Substitutions in a minibinder against a cyclophilin-like domain

The target was a cyclophilin-like domain-containing protein from Betaproteobacteria.

Target sequence: MKIRSVAAAALCMNLMHAYAVPPVAAAGPNANTAGERRIWMAVGERRFSITLADNQAARAFAAHLPLTLDMPDLNGNEKHAKLPKALPTKDSQPGTIRVGDLMLWRVDTLVVFYLTFDSPYLYTRLGRIDEPASLPDVLGRGQARIVFTRE

Starting binder sequence: MTPEERAERRRRVRREMRRLARRGFRRLRRALQRGDDPQAVVDEVEPELEAAMEEAPSAENQARLSSILLLLDRWAATGDPDEEELERILSA

Predicted starting complex, target first:
Amino acid sequence: MKIRSVAAAALCMNLMHAYAVPPVAAAGPNANTAGERRIWMAVGERRFSITLADNQAARAFAAHLPLTLDMPDLNGNEKHAKLPKALPTKDSQPGTIRVGDLMLWRVDTLVVFYLTFDSPYLYTRLGRIDEPASLPDVLGRGQARIVFTRE
Amino acid sequence: MTPEERAERRRRVRREMRRLARRGFRRLRRALQRGDDPQAVVDEVEPELEAAMEEAPSAENQARLSSILLLLDRWAATGDPDEEELERILSA
């Protein structure tokens, strides 16, 4: 559901109407489990599904959606922005960052990686974009406005 | 204030942020070399950069601030500051 809800109907609760409606018919039985850990990312008119990690940080991130973030670029391989609320962390060293990885730096910095490279840094893993091949072209080298939603 | 005066102030702030970022990098490198606490340097530099940006905010300078602070924090965490990374941000 896109628009109607932003300010739809007579209710002041724009984000609450009818969003519990099941997914469109394309969803199969396996989607229910994946759907509980699936979120979405939009950049302009492009939309990507994300599979969340099975951890407390990813669940907390999802609970704060929707979010619209203006995400500056760093090093031509990542977009970053501070989240409005800190998340729980379980830092580990990924070694190799893969295109499409979503990570948390410290307690509050969301990072979307759009190239593959080796990294010495510690992150809490949040998830990964399912089909990330077009990300470098879609995100570009500048600041990107990215909308994260649960549906 | 005229549009030209606003643009000039934003350019001045950009130059000041670059100067502060380079100074912060040098202080961080020195702290690491001496075995001092690098996080203390970041904690001192962060409000200096924020104050400079606030004198003439712009989307470009806010993005630049965020990237500088992220790099400083990462270098304090690893102990491996990288001047080339800094200069790429400052030249963007």

All structures and binding effects were computed rather than measured, and may be mistaken.

The first candidate put leucine in place of binder Asp73, on helix 3, and phenylalanine in place of Leu86, on helix 4. Asp73 had a hydrogen bond to target Trp105 and a salt bridge with target Arg106, while Leu86 had no lasting target contact. The pair was expected to reduce affinity greatly, and the starting design remained the parent. No reliable bound arrangement emerged. Leucine can make neither of the aspartate's polar interactions, a plausible cause, although this candidate did not separate the two substitutions.

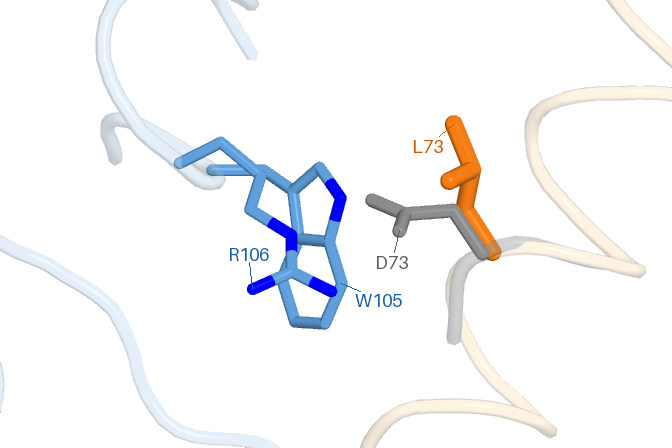
Leucine (orange) in place of binder Asp73 (gray), laid onto the parent's pose, with target Trp105 and Arg106 in blue. Throughout, dashed lines are the polar contacts of just the one model drawn; the text goes by what most predictions agree on, which may be fewer bonds.

Next came tyrosine in place of binder Leu70 and tryptophan in place of Asp73. Leu70, a helical turn from the aspartate, had rested against target Leu74, His80 and Trp105. Predicted affinity fell sharply, and the parent was kept. The binder could not be placed on the target with confidence. Two larger aromatic side chains may have crowded the site, and the charge that paired with target Arg106 was also gone.

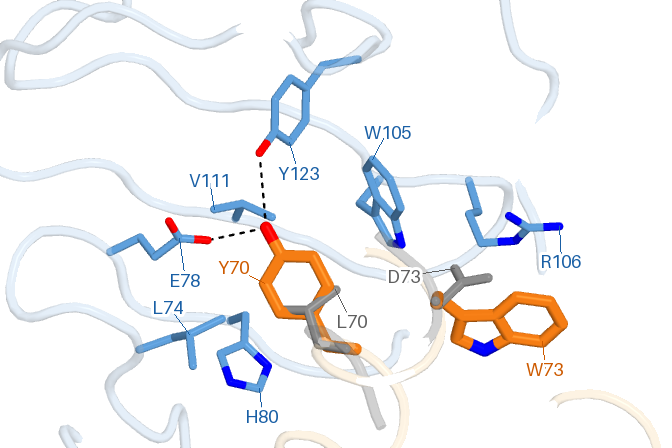
Tyrosine in place of binder Leu70 and tryptophan in place of Asp73, with target residues including Leu74, His80, Trp105 and Arg106.

The third candidate combined glutamine in place of binder Ala63 with leucine in place of Asp73. Ala63, earlier on helix 3, had packed against target Pro72. A large reduction in affinity was expected, so neither substitution was retained. The model settled on no dependable complex. Glutamine might have been too long for the space beside target Pro72, but removing the aspartate could have been enough by itself.

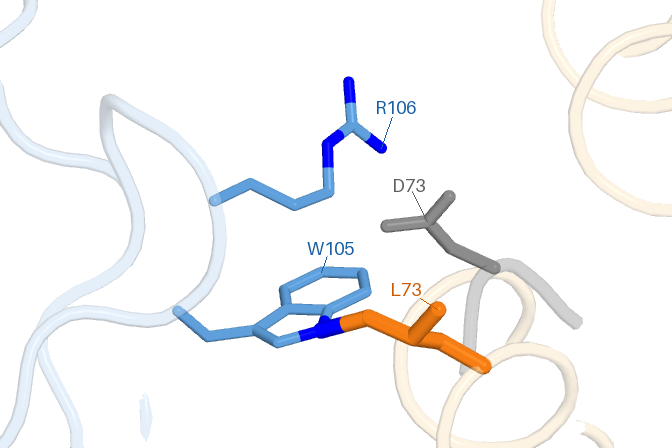
Leucine in place of binder Asp73, shown with target Trp105 and Arg106.

Arginine in place of binder Leu65 was tried alone. Although on helix 3, this leucine had no regular contact with the target. The substitution was expected to enhance affinity, and the candidate became the parent. Arg65 made no regular contact either, so the interface did not explain the gain. A charged, helix-compatible side chain may simply have suited that part of the binder better.

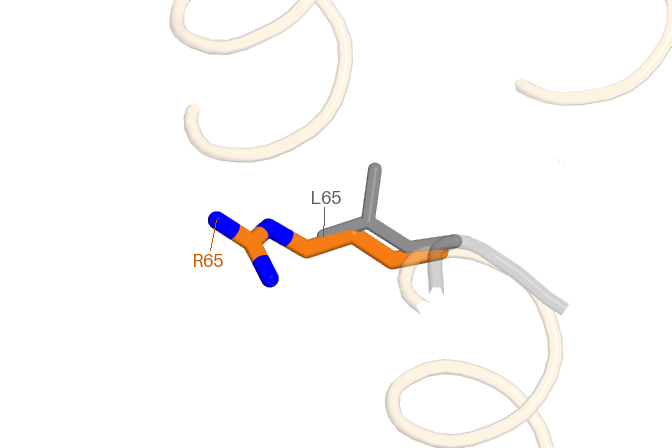
Arginine in place of binder Leu65, with no target residue near enough to draw.

The fifth candidate carried glutamate in place of binder Arg34 on helix 1, glutamate in place of Asp36 in the following loop, alanine in place of Gln39 on helix 2, and phenylalanine in place of Trp75 on helix 3. Arg34 and Asp36 had no consistent target partners, while Gln39 grazed target Arg106 and Trp75 grazed target Tyr121. Together they were expected to enhance affinity, and all four passed into the new parent.

None of the new side chains held a contact with the target, but the interface changed elsewhere. Binder Asp82 took over from Glu85 in hydrogen bonding to target Asn75, and binder Leu71 packed against target Leu74, as it had in the starting design. Binder Ser67 lost its hydrogen bond to the backbone of target Asp73, and binder Arg65 came near the similarly charged target Lys82. The benefit was probably indirect and could not be assigned to any one substitution.

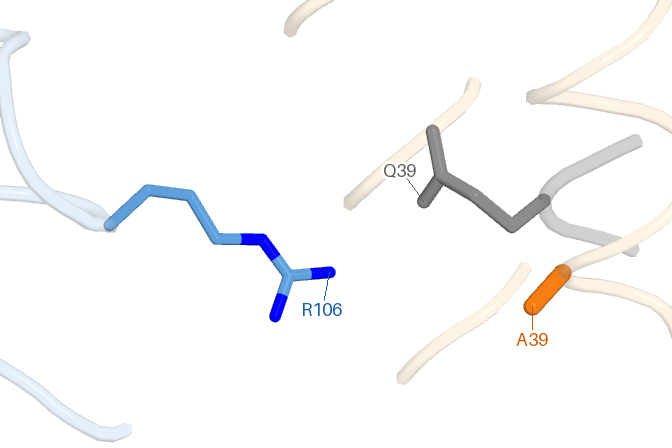
Alanine in place of binder Gln39, shown with target Arg106.

Proline was then put in place of binder Arg74. This helix 3 arginine had formed a salt bridge with target Glu78, lain against target Trp105 and Tyr121, and hydrogen bonded to target Tyr123. Modelled affinity dropped steeply, leaving the parent unchanged. No convincing binding position was found. Proline offers neither the charge nor the reach of arginine, and its lack of a backbone amide hydrogen probably also disturbed the helix bearing most of the interface.

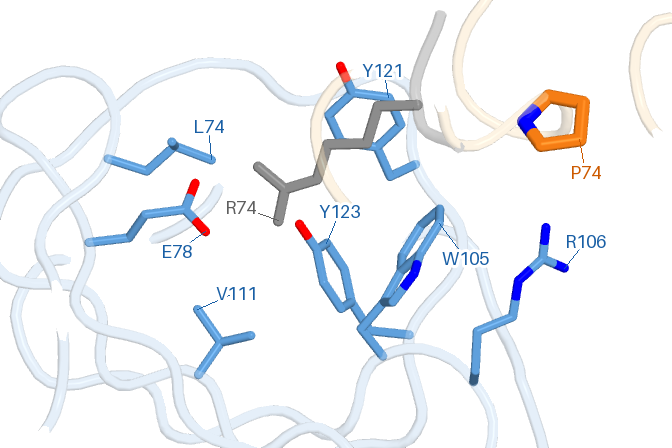
Proline in place of binder Arg74, laid onto the parent's pose, with target residues including Glu78, Trp105, Tyr121 and Tyr123.

The seventh candidate had methionine in place of binder Ser66 and tyrosine in place of Leu71, both on helix 3. Ser66 had only brushed target Pro72 and His80, whereas Leu71 had packed against target Leu74. Affinity was expected to stay about the same, and the parent was retained. The binder adopted a different pose, with Met66 against target Leu74, His80 and Trp105 and Tyr71 just reaching target Tyr121. Methionine thus met the patch that binder Leu70 had covered in the starting design, which suggested an exchange of one packing arrangement for another without net benefit.

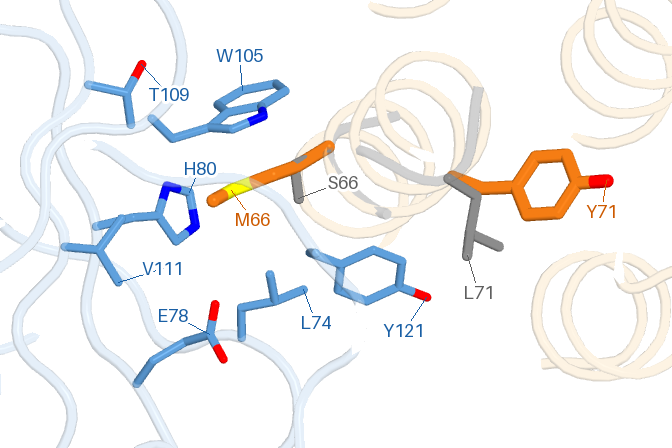
Methionine in place of binder Ser66 and tyrosine in place of Leu71, with the parent laid onto the new pose and target residues including Leu74, His80, Trp105 and Tyr121.

Glutamine in place of binder Asp73 was next paired with aspartate in place of Glu85, on helix 4. In this parent, binder Asp73 packed against target Trp105 besides making its hydrogen bond and salt bridge. Glu85 touched target Leu74 and Asn75, hydrogen bonded to the latter's backbone, and lay near the like charge of the target's own Asp73. The combination was expected to reduce affinity severely and was dropped. Its placement on the target was uncertain. Glutamine can hydrogen bond but has no charge to offer target Arg106, and the shorter Asp85 may have fallen short of the target backbone.

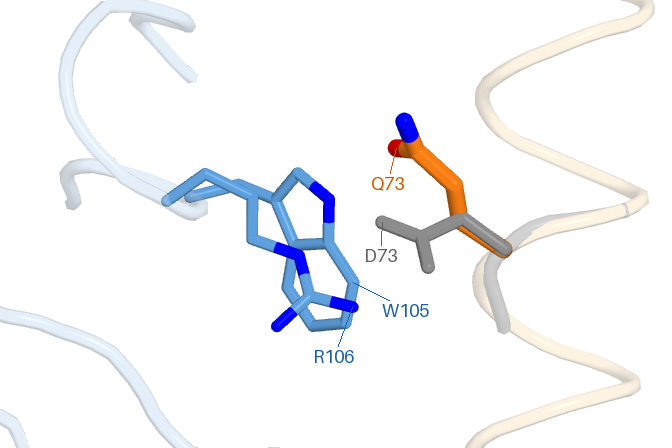
Glutamine in place of binder Asp73, laid onto the parent's pose beside target Trp105 and Arg106.

The ninth candidate introduced glutamate in place of binder Met1, alanine in place of Arg11, tyrosine in place of Phe25 and leucine in place of Asp73. The first three, at the amino terminus and on helix 1, had no persistent target contacts, while the aspartate engaged target Trp105 and Arg106. The prediction was a large loss of affinity, and the parent stood. With no trustworthy complex to inspect, the aspartate's removal was the likeliest cause, though effects of the others on the fold could not be excluded.

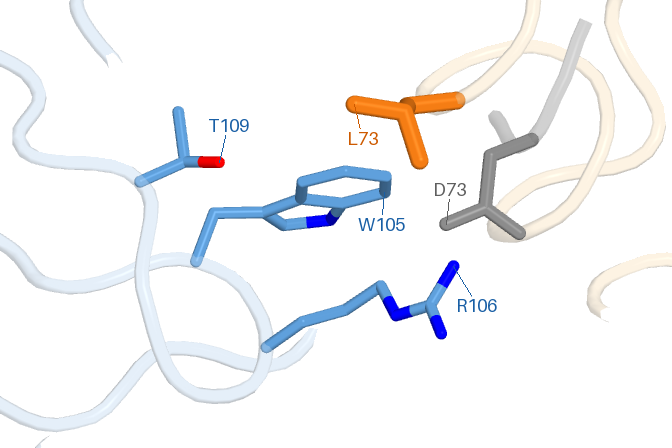
Leucine in place of binder Asp73, shown with target Trp105, Arg106 and Thr109.

Proline in place of binder Ala59, near the start of helix 3, was tried with phenylalanine in place of Leu86. Neither original residue had kept in contact with the target. This pair was expected to enhance affinity greatly, and the candidate became the parent.

Pro59 lightly touched target Gln143, and Phe86 had no steady partner on the target. Elsewhere, binder Ser67 regained its hydrogen bond to the backbone of target Asp73, binder Arg74 added packing against target Tyr123, and binder Ala77 met target Tyr121. The like-charge approaches of binder Arg65 to target Lys82 and binder Glu85 to target Asp73 disappeared, as did the bond from binder Asp82 to target Asn75. Proline is often comfortable in a helix's first turn, and phenylalanine may have adjusted internal packing, so either could have seated helix 3 better. The result also suggested that Phe86 had not been the main problem in the first candidate.

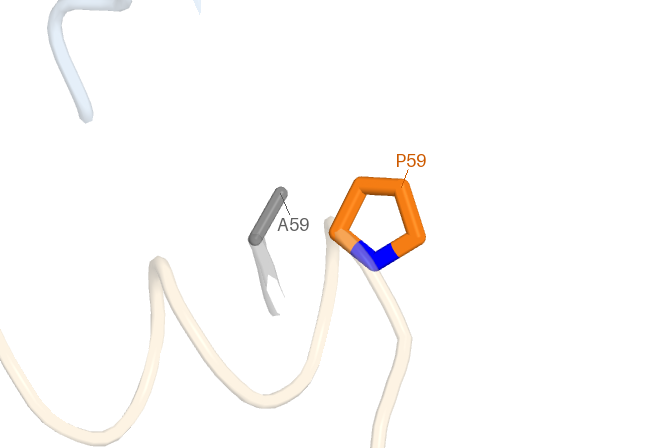
Proline in place of binder Ala59, with no target residue near enough to draw.

The eleventh candidate put leucine in place of both binder Ser66 and Ser67. Ser66 had skimmed target Pro72 and His80, while Ser67 had hydrogen bonded to target His80 and the backbone of target Asp73. Computed affinity was much reduced, and the parent was kept. No well-defined complex resulted. Leucine has no hydroxyl to preserve the bonds of Ser67, and added bulk at either position may have held the helix away from the target.

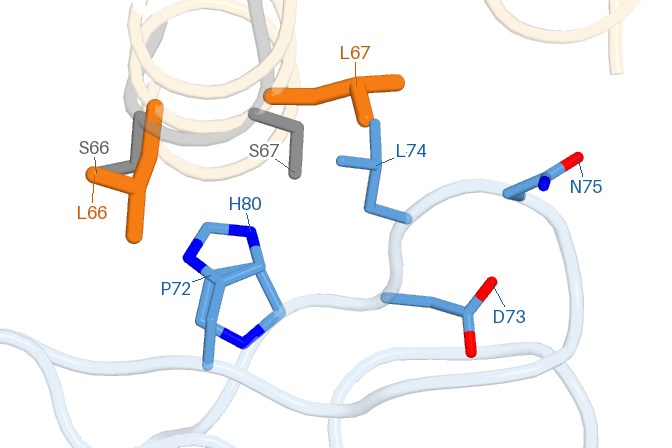
Leucines in place of binder Ser66 and Ser67, laid onto the parent's pose, with target Pro72, Asp73, Leu74, Asn75 and His80.

Leucine was also tried in place of both binder Ala63, which had sat against target Pro72, and binder Asp73, the partner of target Trp105 and Arg106. These substitutions were expected to reduce affinity markedly and were not carried forward. The binding position was again unresolved. As in the third candidate, the simultaneous loss of the aspartate left it unclear whether position 63 could accept a larger side chain.

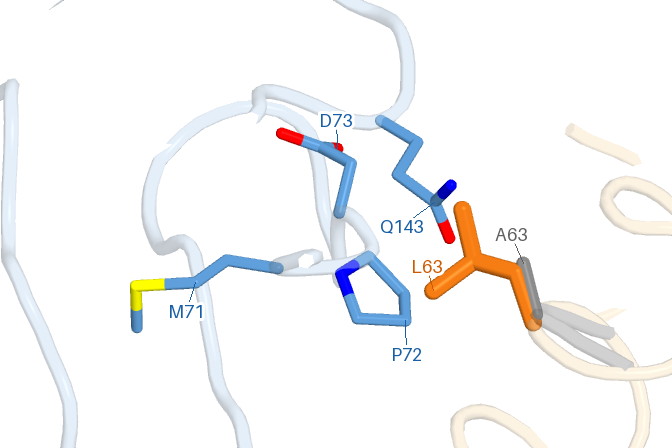
Leucine in place of binder Ala63, laid onto the parent's pose, with target Met71, Pro72, Asp73 and Gln143.

The thirteenth candidate contained only isoleucine in place of binder Asp73, whose carboxylate had linked target Trp105 and Arg106. A steep fall in affinity was predicted, and the parent stayed. The model gave no credible docking arrangement. Here the effect belonged to position 73 alone, and the likely reason was that a hydrocarbon side chain could neither accept a hydrogen bond from the tryptophan nor pair with the arginine.

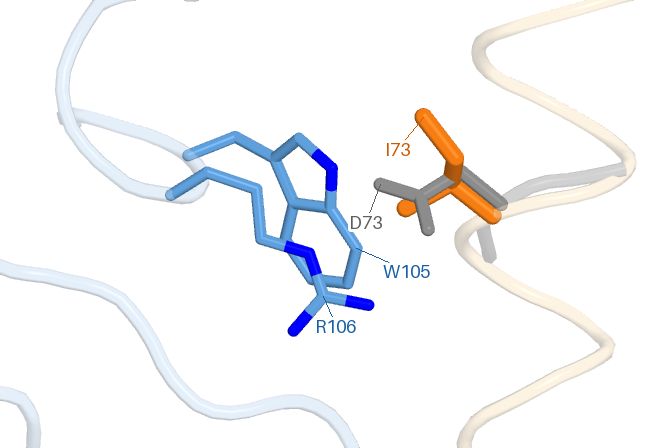
Isoleucine in place of binder Asp73, laid onto the parent's pose beside target Trp105 and Arg106.

Phenylalanine in place of binder Leu32 altered a helix 1 position with no sustained target contact. Expected affinity was essentially unchanged, and the substitution was not adopted. Phe32 likewise found no target partner, although binder Leu71 lost its packing against target Leu74. That contact therefore seemed to contribute relatively little.

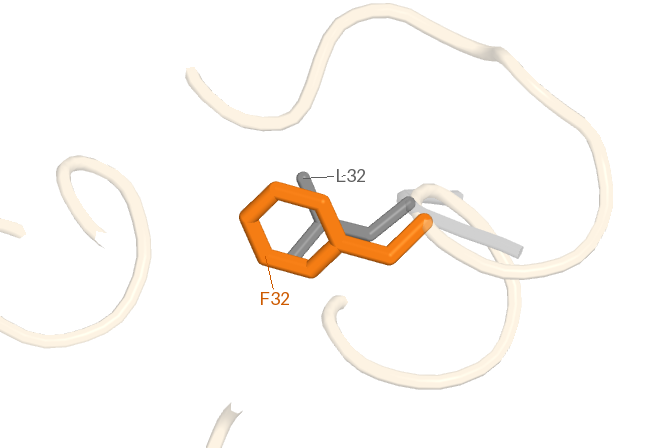
Phenylalanine in place of binder Leu32, with no target residue near enough to draw.

The fifteenth candidate had phenylalanine in place of binder Ser66, which had made only glancing contact with target Pro72 and His80. It was expected to reduce affinity greatly, so the parent was retained. Phe66 packed against target His80, but the binder shifted. Binder Ser67 lost its bond to the backbone of target Asp73, binder Arg74 its packing against target Tyr123, and binder Arg88 a hydrogen bond to target Asn75. The rigid ring probably could not fit without displacing the helix. The more flexible methionine had been tolerated here, but only alongside Tyr71 and in a different pose.

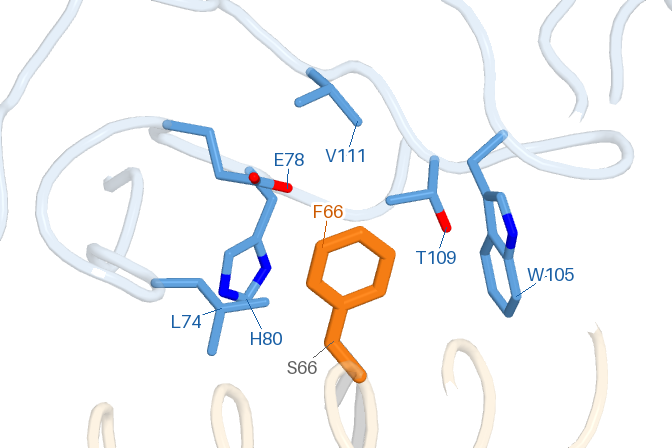
Phenylalanine in place of binder Ser66, with the parent laid onto the new pose and target residues including Leu74, Glu78, His80 and Trp105.

Glutamine in place of binder Asp73 was then tested alone, again replacing the side chain that had bonded to target Trp105 and Arg106. Predicted affinity fell far below that of the parent, which was kept. No secure pose was obtained. Since a polar amide did not suffice either, the site appeared to need the aspartate's negative charge, its short reach, or both.

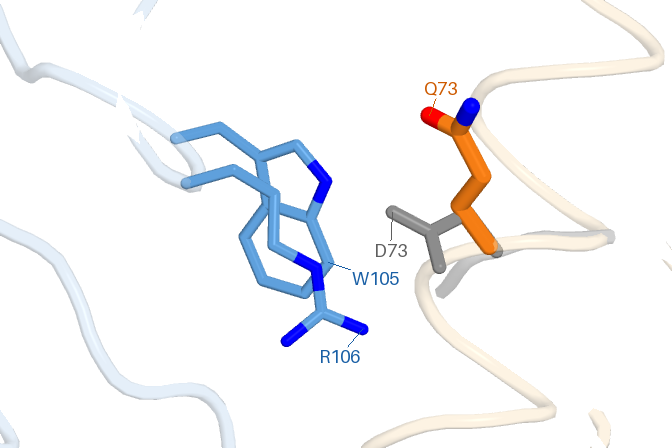
Glutamine in place of binder Asp73, overlaid on the parent's pose with target Trp105 and Arg106.

The best design overall was the tenth candidate, which had a confidently modelled interface and was expected to have much greater affinity than the starting binder. It carried Glu34, Glu36, Ala39, Pro59, Arg65, Phe75 and Phe86.

Final binder sequence: MTPEERAERRRRVRREMRRLARRGFRRLRRALQEGEDPAAVVDEVEPELEAAMEEAPSPENQARRSSILLLLDRFAATGDPDEEEFERILSA

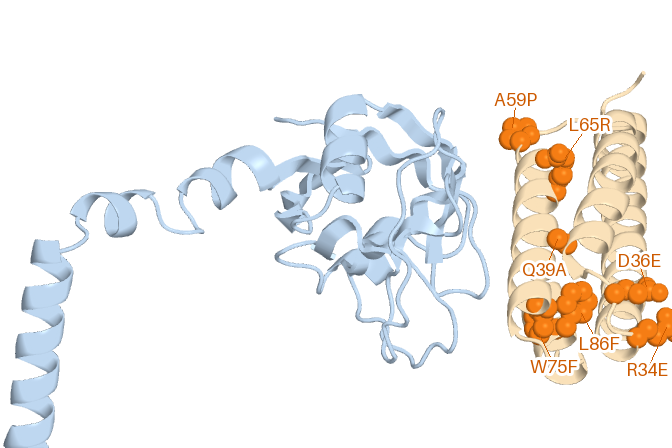
The whole final complex, with the target pale blue, the binder pale orange and the side chains that differ from the start as orange spheres.

The predictions favored a binder that presented helix 3 to the target with Asp73 facing target Trp105 and Arg106. Every candidate lacking that aspartate fared far worse, including both that changed nothing else. Beside it, binder Arg74 supplied a long, positive side chain that paired with target Glu78 and lay against target Trp105, Tyr121 and Tyr123. Binder Leu70 gave nonpolar packing against target Leu74, His80 and Trp105, and binder Ser67 offered a small hydroxyl to target His80 and the backbone of target Asp73. The case for these three was less direct, since Arg74 was replaced only by proline and the others only in combination.

Around that center, the favored design kept small side chains, with binder Ala63 against target Pro72 and binder Ala77 and Thr78 against target Tyr121. Binder Leu71 and Ile89 covered target Leu74, and binder Arg88 bonded to target Asn75. The predictions argued against neutral replacements at binder position 73, proline at 74, phenylalanine at 66 and paired leucines at 66 and 67. They favored keeping the central contacts intact and varying positions with little or no target contact, where all the retained substitutions lay.